A phenylalanine with acidic side chains clustered around it marks the binding site on this target, a putative addiction module antidote protein from Slackia. The binder is a nanobody. Every structure here is a model, so each effect on binding is a prediction and none is a measurement.

Target sequence: MRTKFTSWDIQEYLKTEEDIADYLNAAIEENDPEFLQVALGDIARARGMMELSRQTGLSREHLYRALSKDGNPRIKTVEKILDALGVEMVFRKKSPKGKSADSVM

Starting nanobody: DVQLQESGGGLVQAGGSLRLSCAASGSITKFLVVGWWRQAPGKEREFVARIAGGTHISLADSVKGRFTISIDSAENTLALQMNRLKPEDTAVYYCFARLSERYWGQGTQVTVSS

A model of the two together, with the target as the first chain:
Amino acid sequence: MRTKFTSWDIQEYLKTEEDIADYLNAAIEENDPEFLQVALGDIARARGMMELSRQTGLSREHLYRALSKDGNPRIKTVEKILDALGVEMVFRKKSPKGKSADSVM
Amino acid sequence: DVQLQESGGGLVQAGGSLRLSCAASGSITKFLVVGWWRQAPGKEREFVARIAGGTHISLADSVKGRFTISIDSAENTLALQMNRLKPEDTAVYYCFARLSERYWGQGTQVTVSS
Repeated sequence: MRTKFTSWDIQEYLKTEEDIADYLNAAIEENDPEFLQVALGDIARARGMMELSRQTGLSREHLYRALSKDGNPRIKTVEKILDALGVEMVFRKKSPKGKSADSVM
Repeated sequence: DVQLQESGGGLVQAGGSLRLSCAASGSITKFLVVGWWRQAPGKEREFVARIAGGTHISLADSVKGRFTISIDSAENTLALQMNRLKPEDTAVYYCFARLSERYWGQGTQVTVSS
């Protein structure tokens, strides 16, 4: 059949706040801080670093450093970025190990 | 509905190489995350490698420099090239893909003998 894994760039598909939230939720659920950093960076580039810089009050240089895979932004910096992106952080109870969606399906 | 099928597993001597492939079928043609996880007997399933957002590659520390994850453009499959294999790499390897839902393959056994 026709189904395939293909090369593609997330930049082409981050059009709406819902797309942004979906990507961030995927990154969080991978439980990998580096992926979260990269996801935030992808979203910032899709929105525009100059525009995000204006909205957050952070310099473009600061944003590039904070959002690199090696960055370690303060929680306040992350909150400013999320607010500018039009998404909010919500918490839920972590799933039990072994039988959760995290380990199978 | 999405189905994932792994291939390429087998028995190999320590220091050897294997290449795993994963093919996807169904109505979805792109995923937010694709990758490989593995599970050794008596252990929890553990992350091996992923491609996120189509471009971001991550590898577990235990396999960095030895494993490479890629999209095989000729076959349109997800591939895991495993070099310099060690006995501790012995596990069932699972293809993984995610959009809103998580999809897993059936797994392929990799056994590395000393």

Numbering runs sequentially along each chain, with no antibody scheme. That phenylalanine is the target's Phe35, and its acidic neighbours include Glu29, Glu30 and Asp32. Each step makes substitutions in the template, the best nanobody so far, and is compared with it.

What happens with leucine 32 to isoleucine in CDR1 and arginine 102 to threonine in CDR3?

Prediction: The variant ranks lower than the template. Leu32 rests against the target's Asp22 and Tyr23, and Arg102 forms a salt bridge with the target's Glu29. Isoleucine branches closer to the backbone and threonine has no charge. Either could matter, but the variant cannot be placed reliably, so its contacts are unknown.

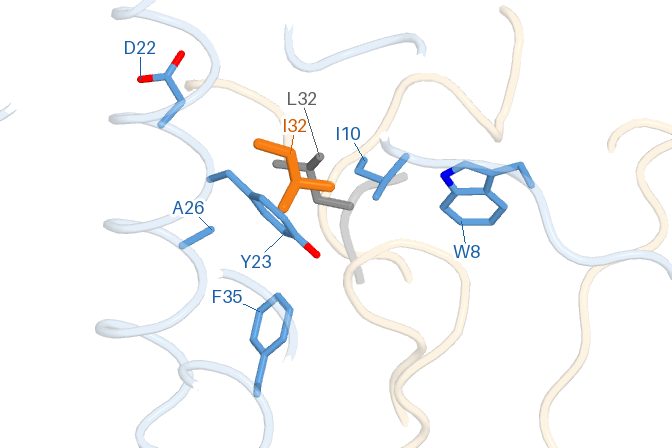
Leucine 32 to isoleucine near the target's Asp22 and Tyr23, with the old side chain gray, the new one orange and target residues blue. In every panel, a dashed line is a polar contact in that particular model; only those that persist from model to model count as bonds in the text.

How does the nanobody fare with glycine 26 to histidine in CDR1 and arginine 98 to tyrosine in CDR3?

Prediction: It scores below the template. Gly26 has no lasting contact, whereas Arg98 lies against the target's Ala26 and pairs with its Glu29. Tyrosine cannot replace that charge, a plausible cost, though no dependable pose emerges to check it.

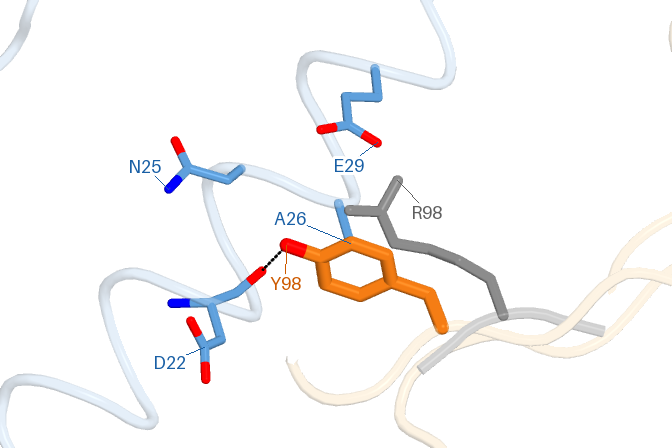
Arginine 98 to tyrosine near the target's Ala26 and Glu29.

What about glycine 26 to serine with threonine 55 to phenylalanine in CDR2?

Prediction: The pair is expected to reduce affinity. Gly26 makes no stable contact and Thr55 only grazes the target's Trp8. The variant's placement is uncertain, and these sparse contacts do not explain the loss.

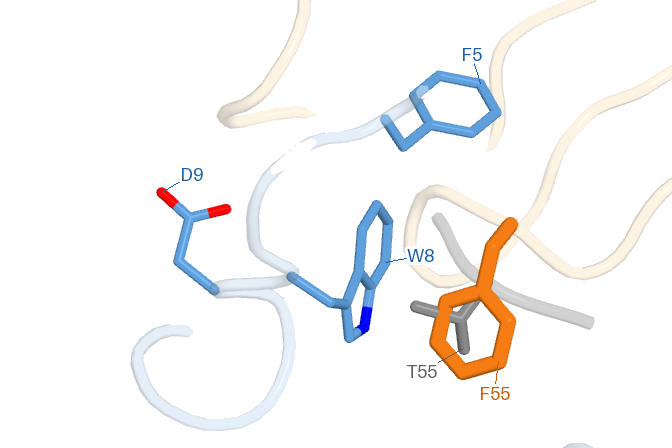
Threonine 55 to phenylalanine near the target's Phe5, Trp8 and Asp9.

What comes of arginine 50 to lysine and glycine 54 to isoleucine, both in CDR2?

Prediction: Together they are predicted to be harmful. Arg50 forms salt bridges with the target's Glu30 and Asp32, while Gly54 brushes its Trp8. Lysine keeps the charge but may span the acids less well than arginine's broad tip, and isoleucine may strain the loop. With no reliable pose, both remain guesses.

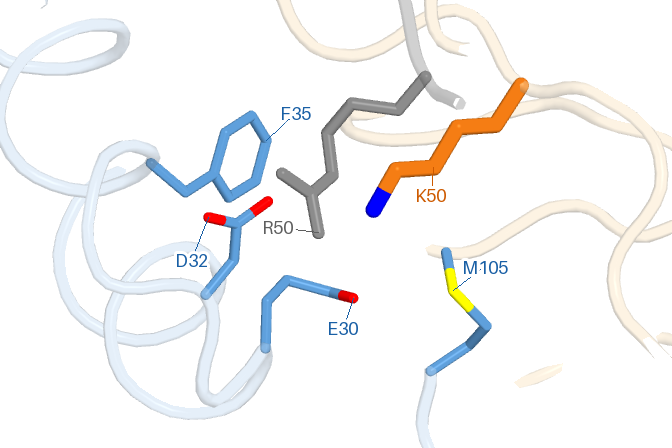
Arginine 50 to lysine near the target's Glu30, Asp32 and Phe35.

How does arginine 50 to aspartate do alongside phenylalanine 96 to leucine in CDR3?

Prediction: This design ranks lower. Phe96 has only a glancing contact with the target's Glu30, but Arg50 pairs with that acid and with Asp32. Aspartate would probably be repelled there, although the variant has no trustworthy pose.

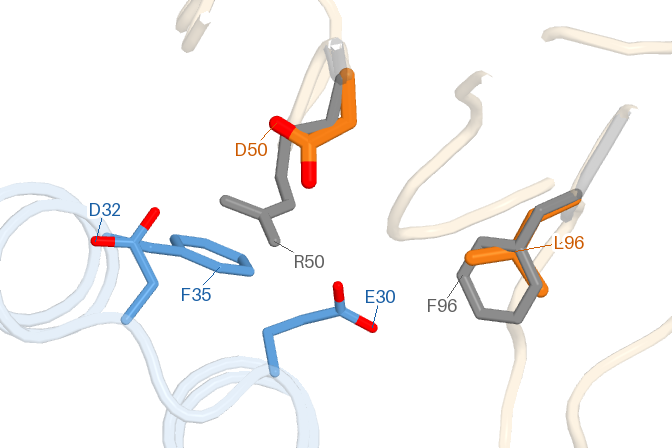
Arginine 50 to aspartate and phenylalanine 96 to leucine, laid onto the earlier design's pose near the target's Glu30, Asp32 and Phe35.

What follows from leucine 32 to asparagine with histidine 56 to tyrosine in CDR2?

Prediction: The variant scores above the template and replaces it. Asn32 gives up leucine's contact with the target's Asp22, keeps Tyr23 and hydrogen bonds to Trp8. His56 lies against the target's Val38, while Tyr56 also covers its Asp32, Glu34 and Phe35 and hydrogen bonds to Asp32. A ring with a hydroxyl seems suited to this partly oily, partly acidic patch, though the two substitutions cannot be credited separately.

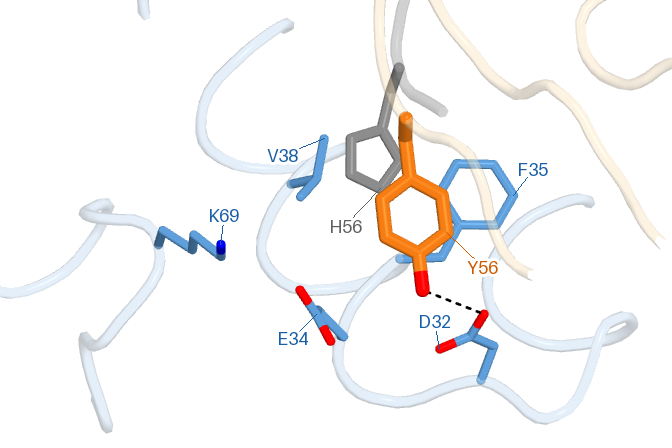
Histidine 56 to tyrosine near the target's Asp32, Glu34, Phe35 and Val38.

What is the effect of arginine 50 to serine with glycine 53 to lysine in CDR2?

Prediction: Affinity is expected to fall sharply. Ser50 loses arginine's salt bridges to the target's Glu30 and Asp32. Where Gly53 only skims the surface, Lys53 presses on the target's Ile10, Tyr13 and Tyr23, and the nanobody shifts. Lost charge pairing and added bulk may both contribute.

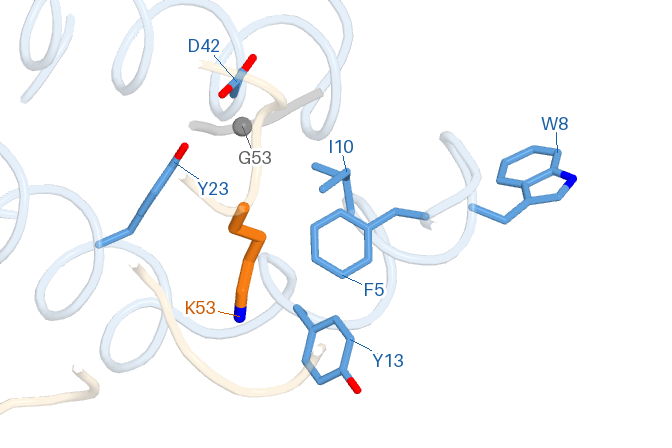
Glycine 53 to lysine near the target's Ile10, Tyr13 and Tyr23.

Where do asparagine 32 to phenylalanine and glutamate 101 to arginine in CDR3 leave the design?

Prediction: It ranks about level with the template, which stays. Phe32 trades asparagine's hydrogen bond to the target's Trp8 for packing across Ile10, Asp22, Tyr23 and Ala26. Position 101 has no firm contact before or after. The pose moves, gaining contacts with the target's Trp8 and losing others with its Phe5, so the changes may cancel.

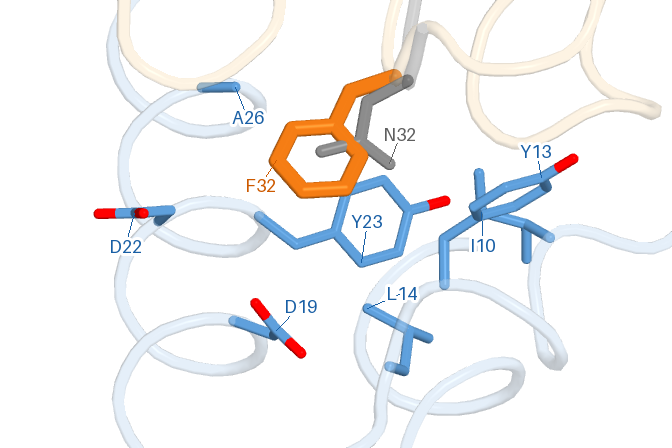
Asparagine 32 to phenylalanine near the target's Ile10, Asp22, Tyr23 and Ala26.

And if asparagine 32 to phenylalanine comes with serine 100 to arginine in CDR3?

Prediction: The combination is predicted to be helpful and becomes the template. Phe32 packs as in the previous step, with a similar shift in pose. Ser100 hardly reaches the target's Asp22, but Arg100 lies against it and forms a salt bridge. Comparing the two steps suggests that added positive charge helps when it has an acid within reach.

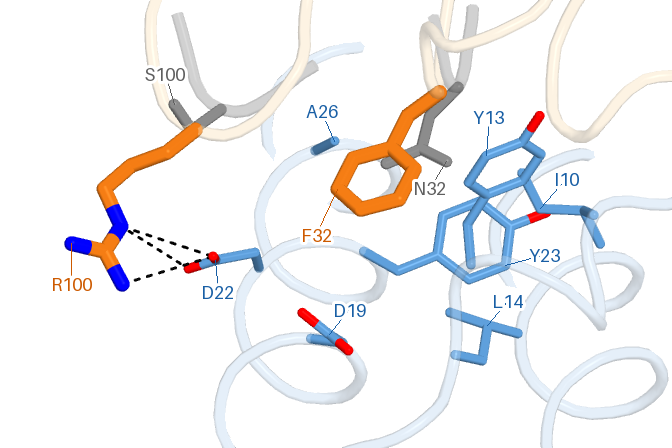
Asparagine 32 to phenylalanine and serine 100 to arginine near the target's Ile10, Asp22 and Tyr23.

How do glycine 53 to aspartate and threonine 55 to leucine turn out?

Prediction: The design scores far below the template. Asp53 meets the target's Ile10 but sits close to the like charge of its Asp42. Leu55 loses threonine's faint contacts, and the binder's Gly54 loses a backbone hydrogen bond to the target's Trp8. Since lysine at 53 also features in a large loss, limited room may matter as well as charge.

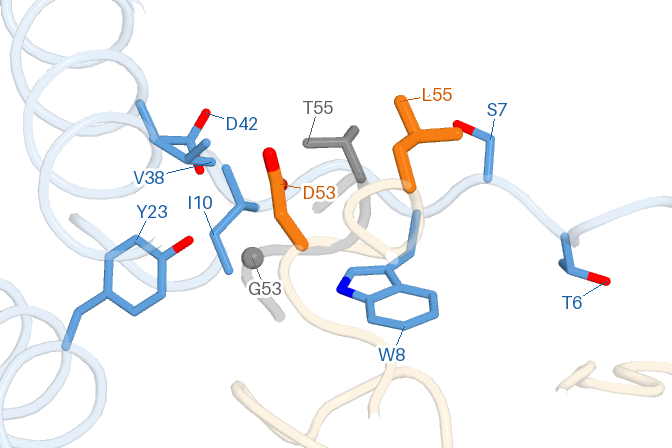
Glycine 53 to aspartate and threonine 55 to leucine near the target's Trp8, Ile10 and Asp42.

What results from valine 33 to alanine in CDR1 with serine 58 to lysine in CDR2?

Prediction: This pair is expected to enhance affinity and is carried forward. Ala33 keeps valine's contact with the target's Phe35 but leaves its Glu30, which gains contact with the binder's Phe96 and a salt bridge with Arg98. Lys58 rests on the target's Asp32, replacing serine's hydrogen bond. Freed space and extra positive charge may each help, even though Arg102 loses its salt bridge to the target's Glu29.

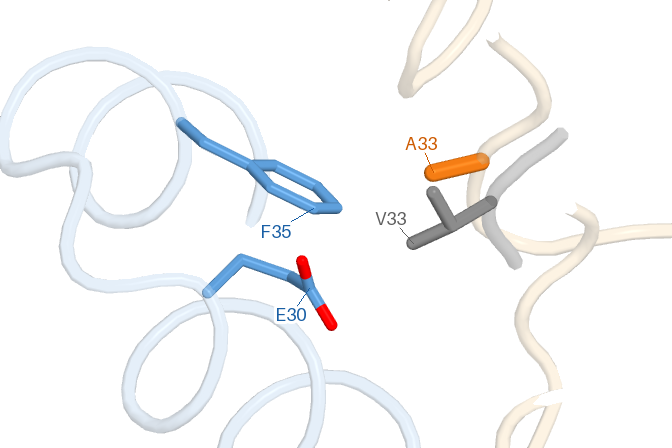
Valine 33 to alanine near the target's Glu30 and Phe35.

What do phenylalanine 32 to glycine and arginine 50 to threonine do?

Prediction: They are predicted to be very harmful. Glycine removes the ring lying across the target's Ile10, Asp22, Tyr23 and Ala26, and threonine removes the charge paired with its Glu30 and Asp32. No convincing pose remains, and either loss could be responsible.

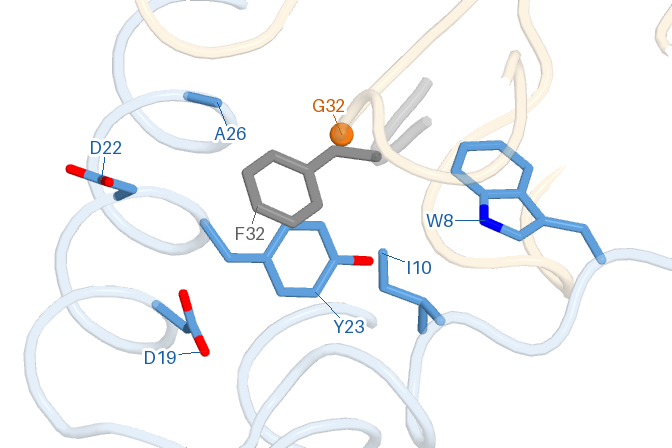
Phenylalanine 32 to glycine near the target's Ile10, Asp22, Tyr23 and Ala26.

How does phenylalanine 32 to leucine fare with arginine 102 to asparagine?

Prediction: The variant ranks far lower. In the template, Arg102 pairs with the target's Glu30 and hydrogen bonds to the backbone of its Glu29. Asparagine is shorter and neutral, while leucine, the starting residue, offers less surface than Phe32. The variant cannot be positioned with confidence, so the cause stays open.

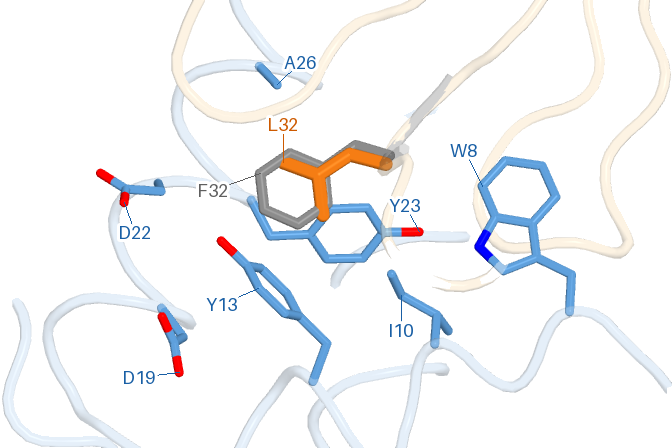
Phenylalanine 32 to leucine near the target's Ile10, Asp22, Tyr23 and Ala26.

What about threonine 29 to leucine and alanine 33 to tyrosine, both in CDR1?

Prediction: The result scores below the template. Position 29 stays at the fringe. Tyr33 keeps alanine's contact with the target's Phe35 and adds packing and a hydrogen bond with its Glu30. However, the pose shifts, and the binder's Tyr56, Lys58 and Phe96 lose interactions. The larger ring may gain its contacts at their expense.

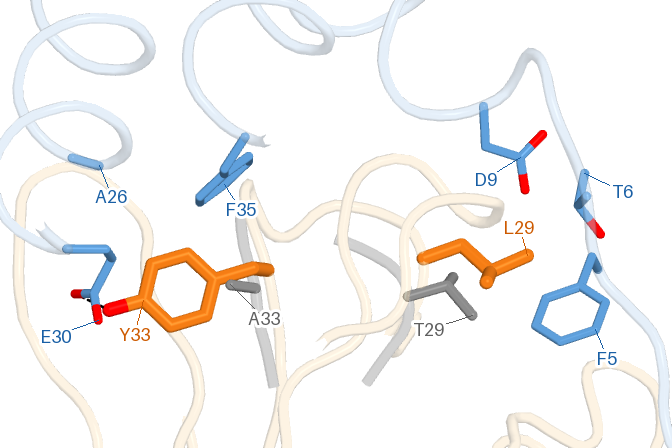
Alanine 33 to tyrosine and threonine 29 to leucine, with the target's Phe5, Glu30 and Phe35.

What happens with tyrosine 56 to asparagine and arginine 100 to asparagine?

Prediction: A large drop in affinity is expected. Asn56 retains only the target's Val38 from tyrosine's patch, and Asn100 loses the salt bridge to its Asp22. The nanobody moves, and Arg50 no longer pairs with the target's Glu30. These short, neutral side chains apparently hold neither end of the site well.

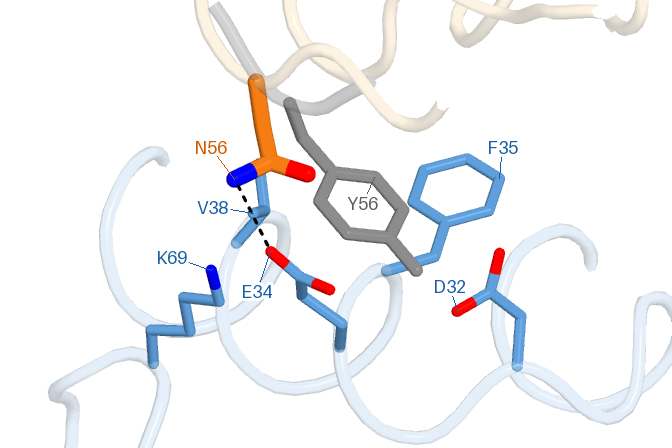
Tyrosine 56 to asparagine near the target's Asp32, Glu34, Phe35 and Val38.

How does the design respond to threonine 29 to valine and lysine 30 to serine in CDR1?

Prediction: The pair appears harmless but brings no clear gain, so the template stays. Val29 turns threonine's marginal contacts into packing and a backbone hydrogen bond with the target's Trp8, while the binder's Ile51 leaves the target's Phe5. Ser30 touches the target's Tyr13 as lysine does, suggesting that this contact needs no charge.

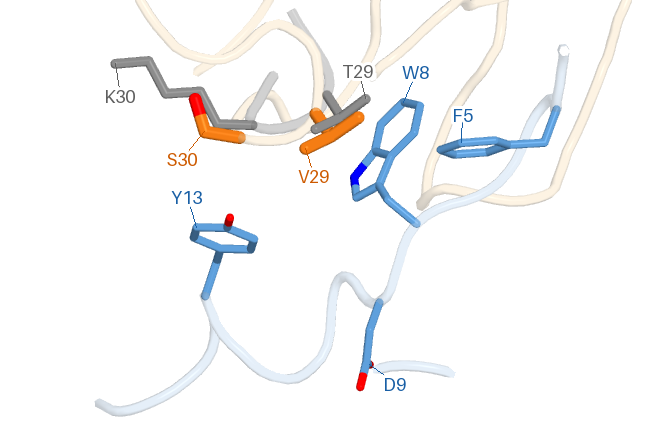
Threonine 29 to valine and lysine 30 to serine near the target's Trp8 and Tyr13.

What comes of tyrosine 56 to leucine with phenylalanine 96 to leucine?

Prediction: The variant ranks lower. Leu56 still meets the target's Glu34 and Phe35 but loses Val38 and tyrosine's hydrogen bonds to Asp32 and Glu34. Leu96 falls away from the target's Glu30. A new salt bridge from Lys58 to the target's Asp32 does not seem to make up for the missing rings.

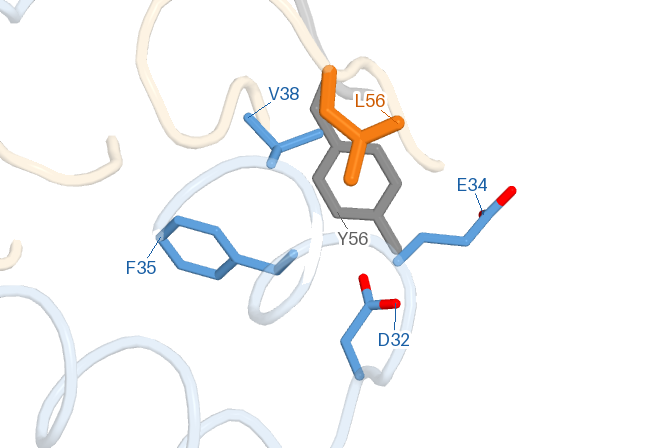
Tyrosine 56 to leucine near the target's Asp32, Glu34, Phe35 and Val38.

What is the effect of phenylalanine 32 to methionine with threonine 55 to leucine?

Prediction: Together they are expected to reduce affinity. Met32 keeps the target's Asp22 and Tyr23 but lets go of Ile10 and Ala26, and the pose shifts. Position 55 remains marginal. A flexible chain may fill this patch less well than a flat ring, though Leu55 could share the cost.

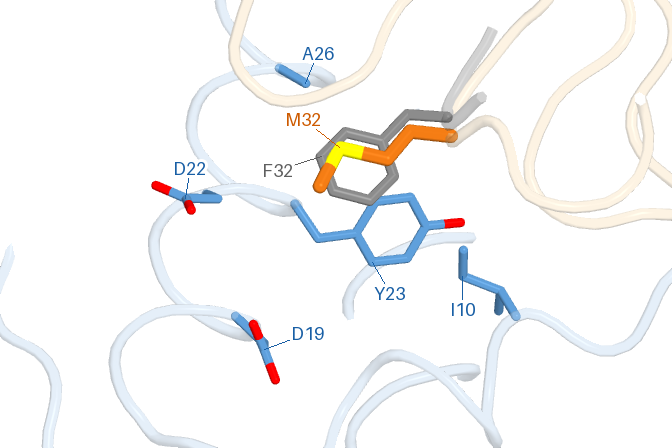
Phenylalanine 32 to methionine near the target's Ile10, Asp22, Tyr23 and Ala26.

Which design is best overall?

Prediction: The template with Phe32, Ala33, Tyr56, Lys58 and Arg100 ranks far higher than the starting nanobody, and its interface is modelled with confidence.

Final nanobody: DVQLQESGGGLVQAGGSLRLSCAASGSITKFFAVGWWRQAPGKEREFVARIAGGTYIKLADSVKGRFTISIDSAENTLALQMNRLKPEDTAVYYCFARLRERYWGQGTQVTVSS

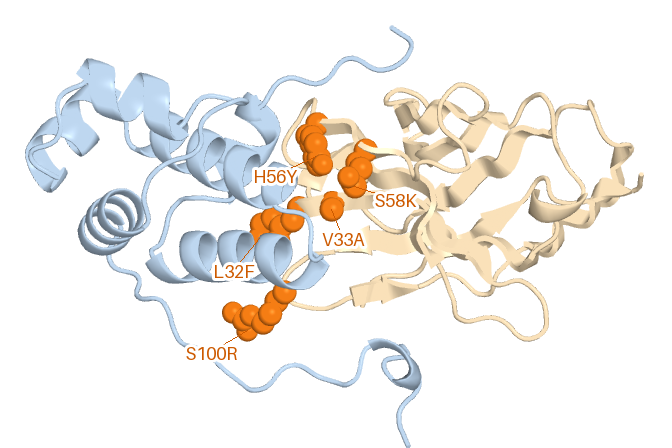
The final complex, with the target pale blue, the binder pale orange and the side chains that differ from the start as orange spheres.

What does this target want from a binder?

The predictions favor positive charges placed against its acids. The binder's Arg50 pairs with the target's Glu30 and Asp32, Arg98 with Glu29 and Glu30, Arg100 with Asp22, and Arg102 with Glu30, while Lys58 lies on Asp32. They also favor aromatic rings: phenylalanine at binder position 32 over the target's Ile10, Asp22, Tyr23 and Ala26, tyrosine at 56 to cover its Phe35 and Val38 and hydrogen bond to nearby acids, and phenylalanine at 96 against its Glu30. A small residue at binder position 33 suits the space beside the target's Phe35.

The predictions argue against replacing those arginines, trimming the rings, adding bulk at binder positions 33 or 53, or putting an acid near the target's Glu30, Asp32 or Asp42. Because the substitutions all come in pairs, these preferences are inferred from patterns across the steps.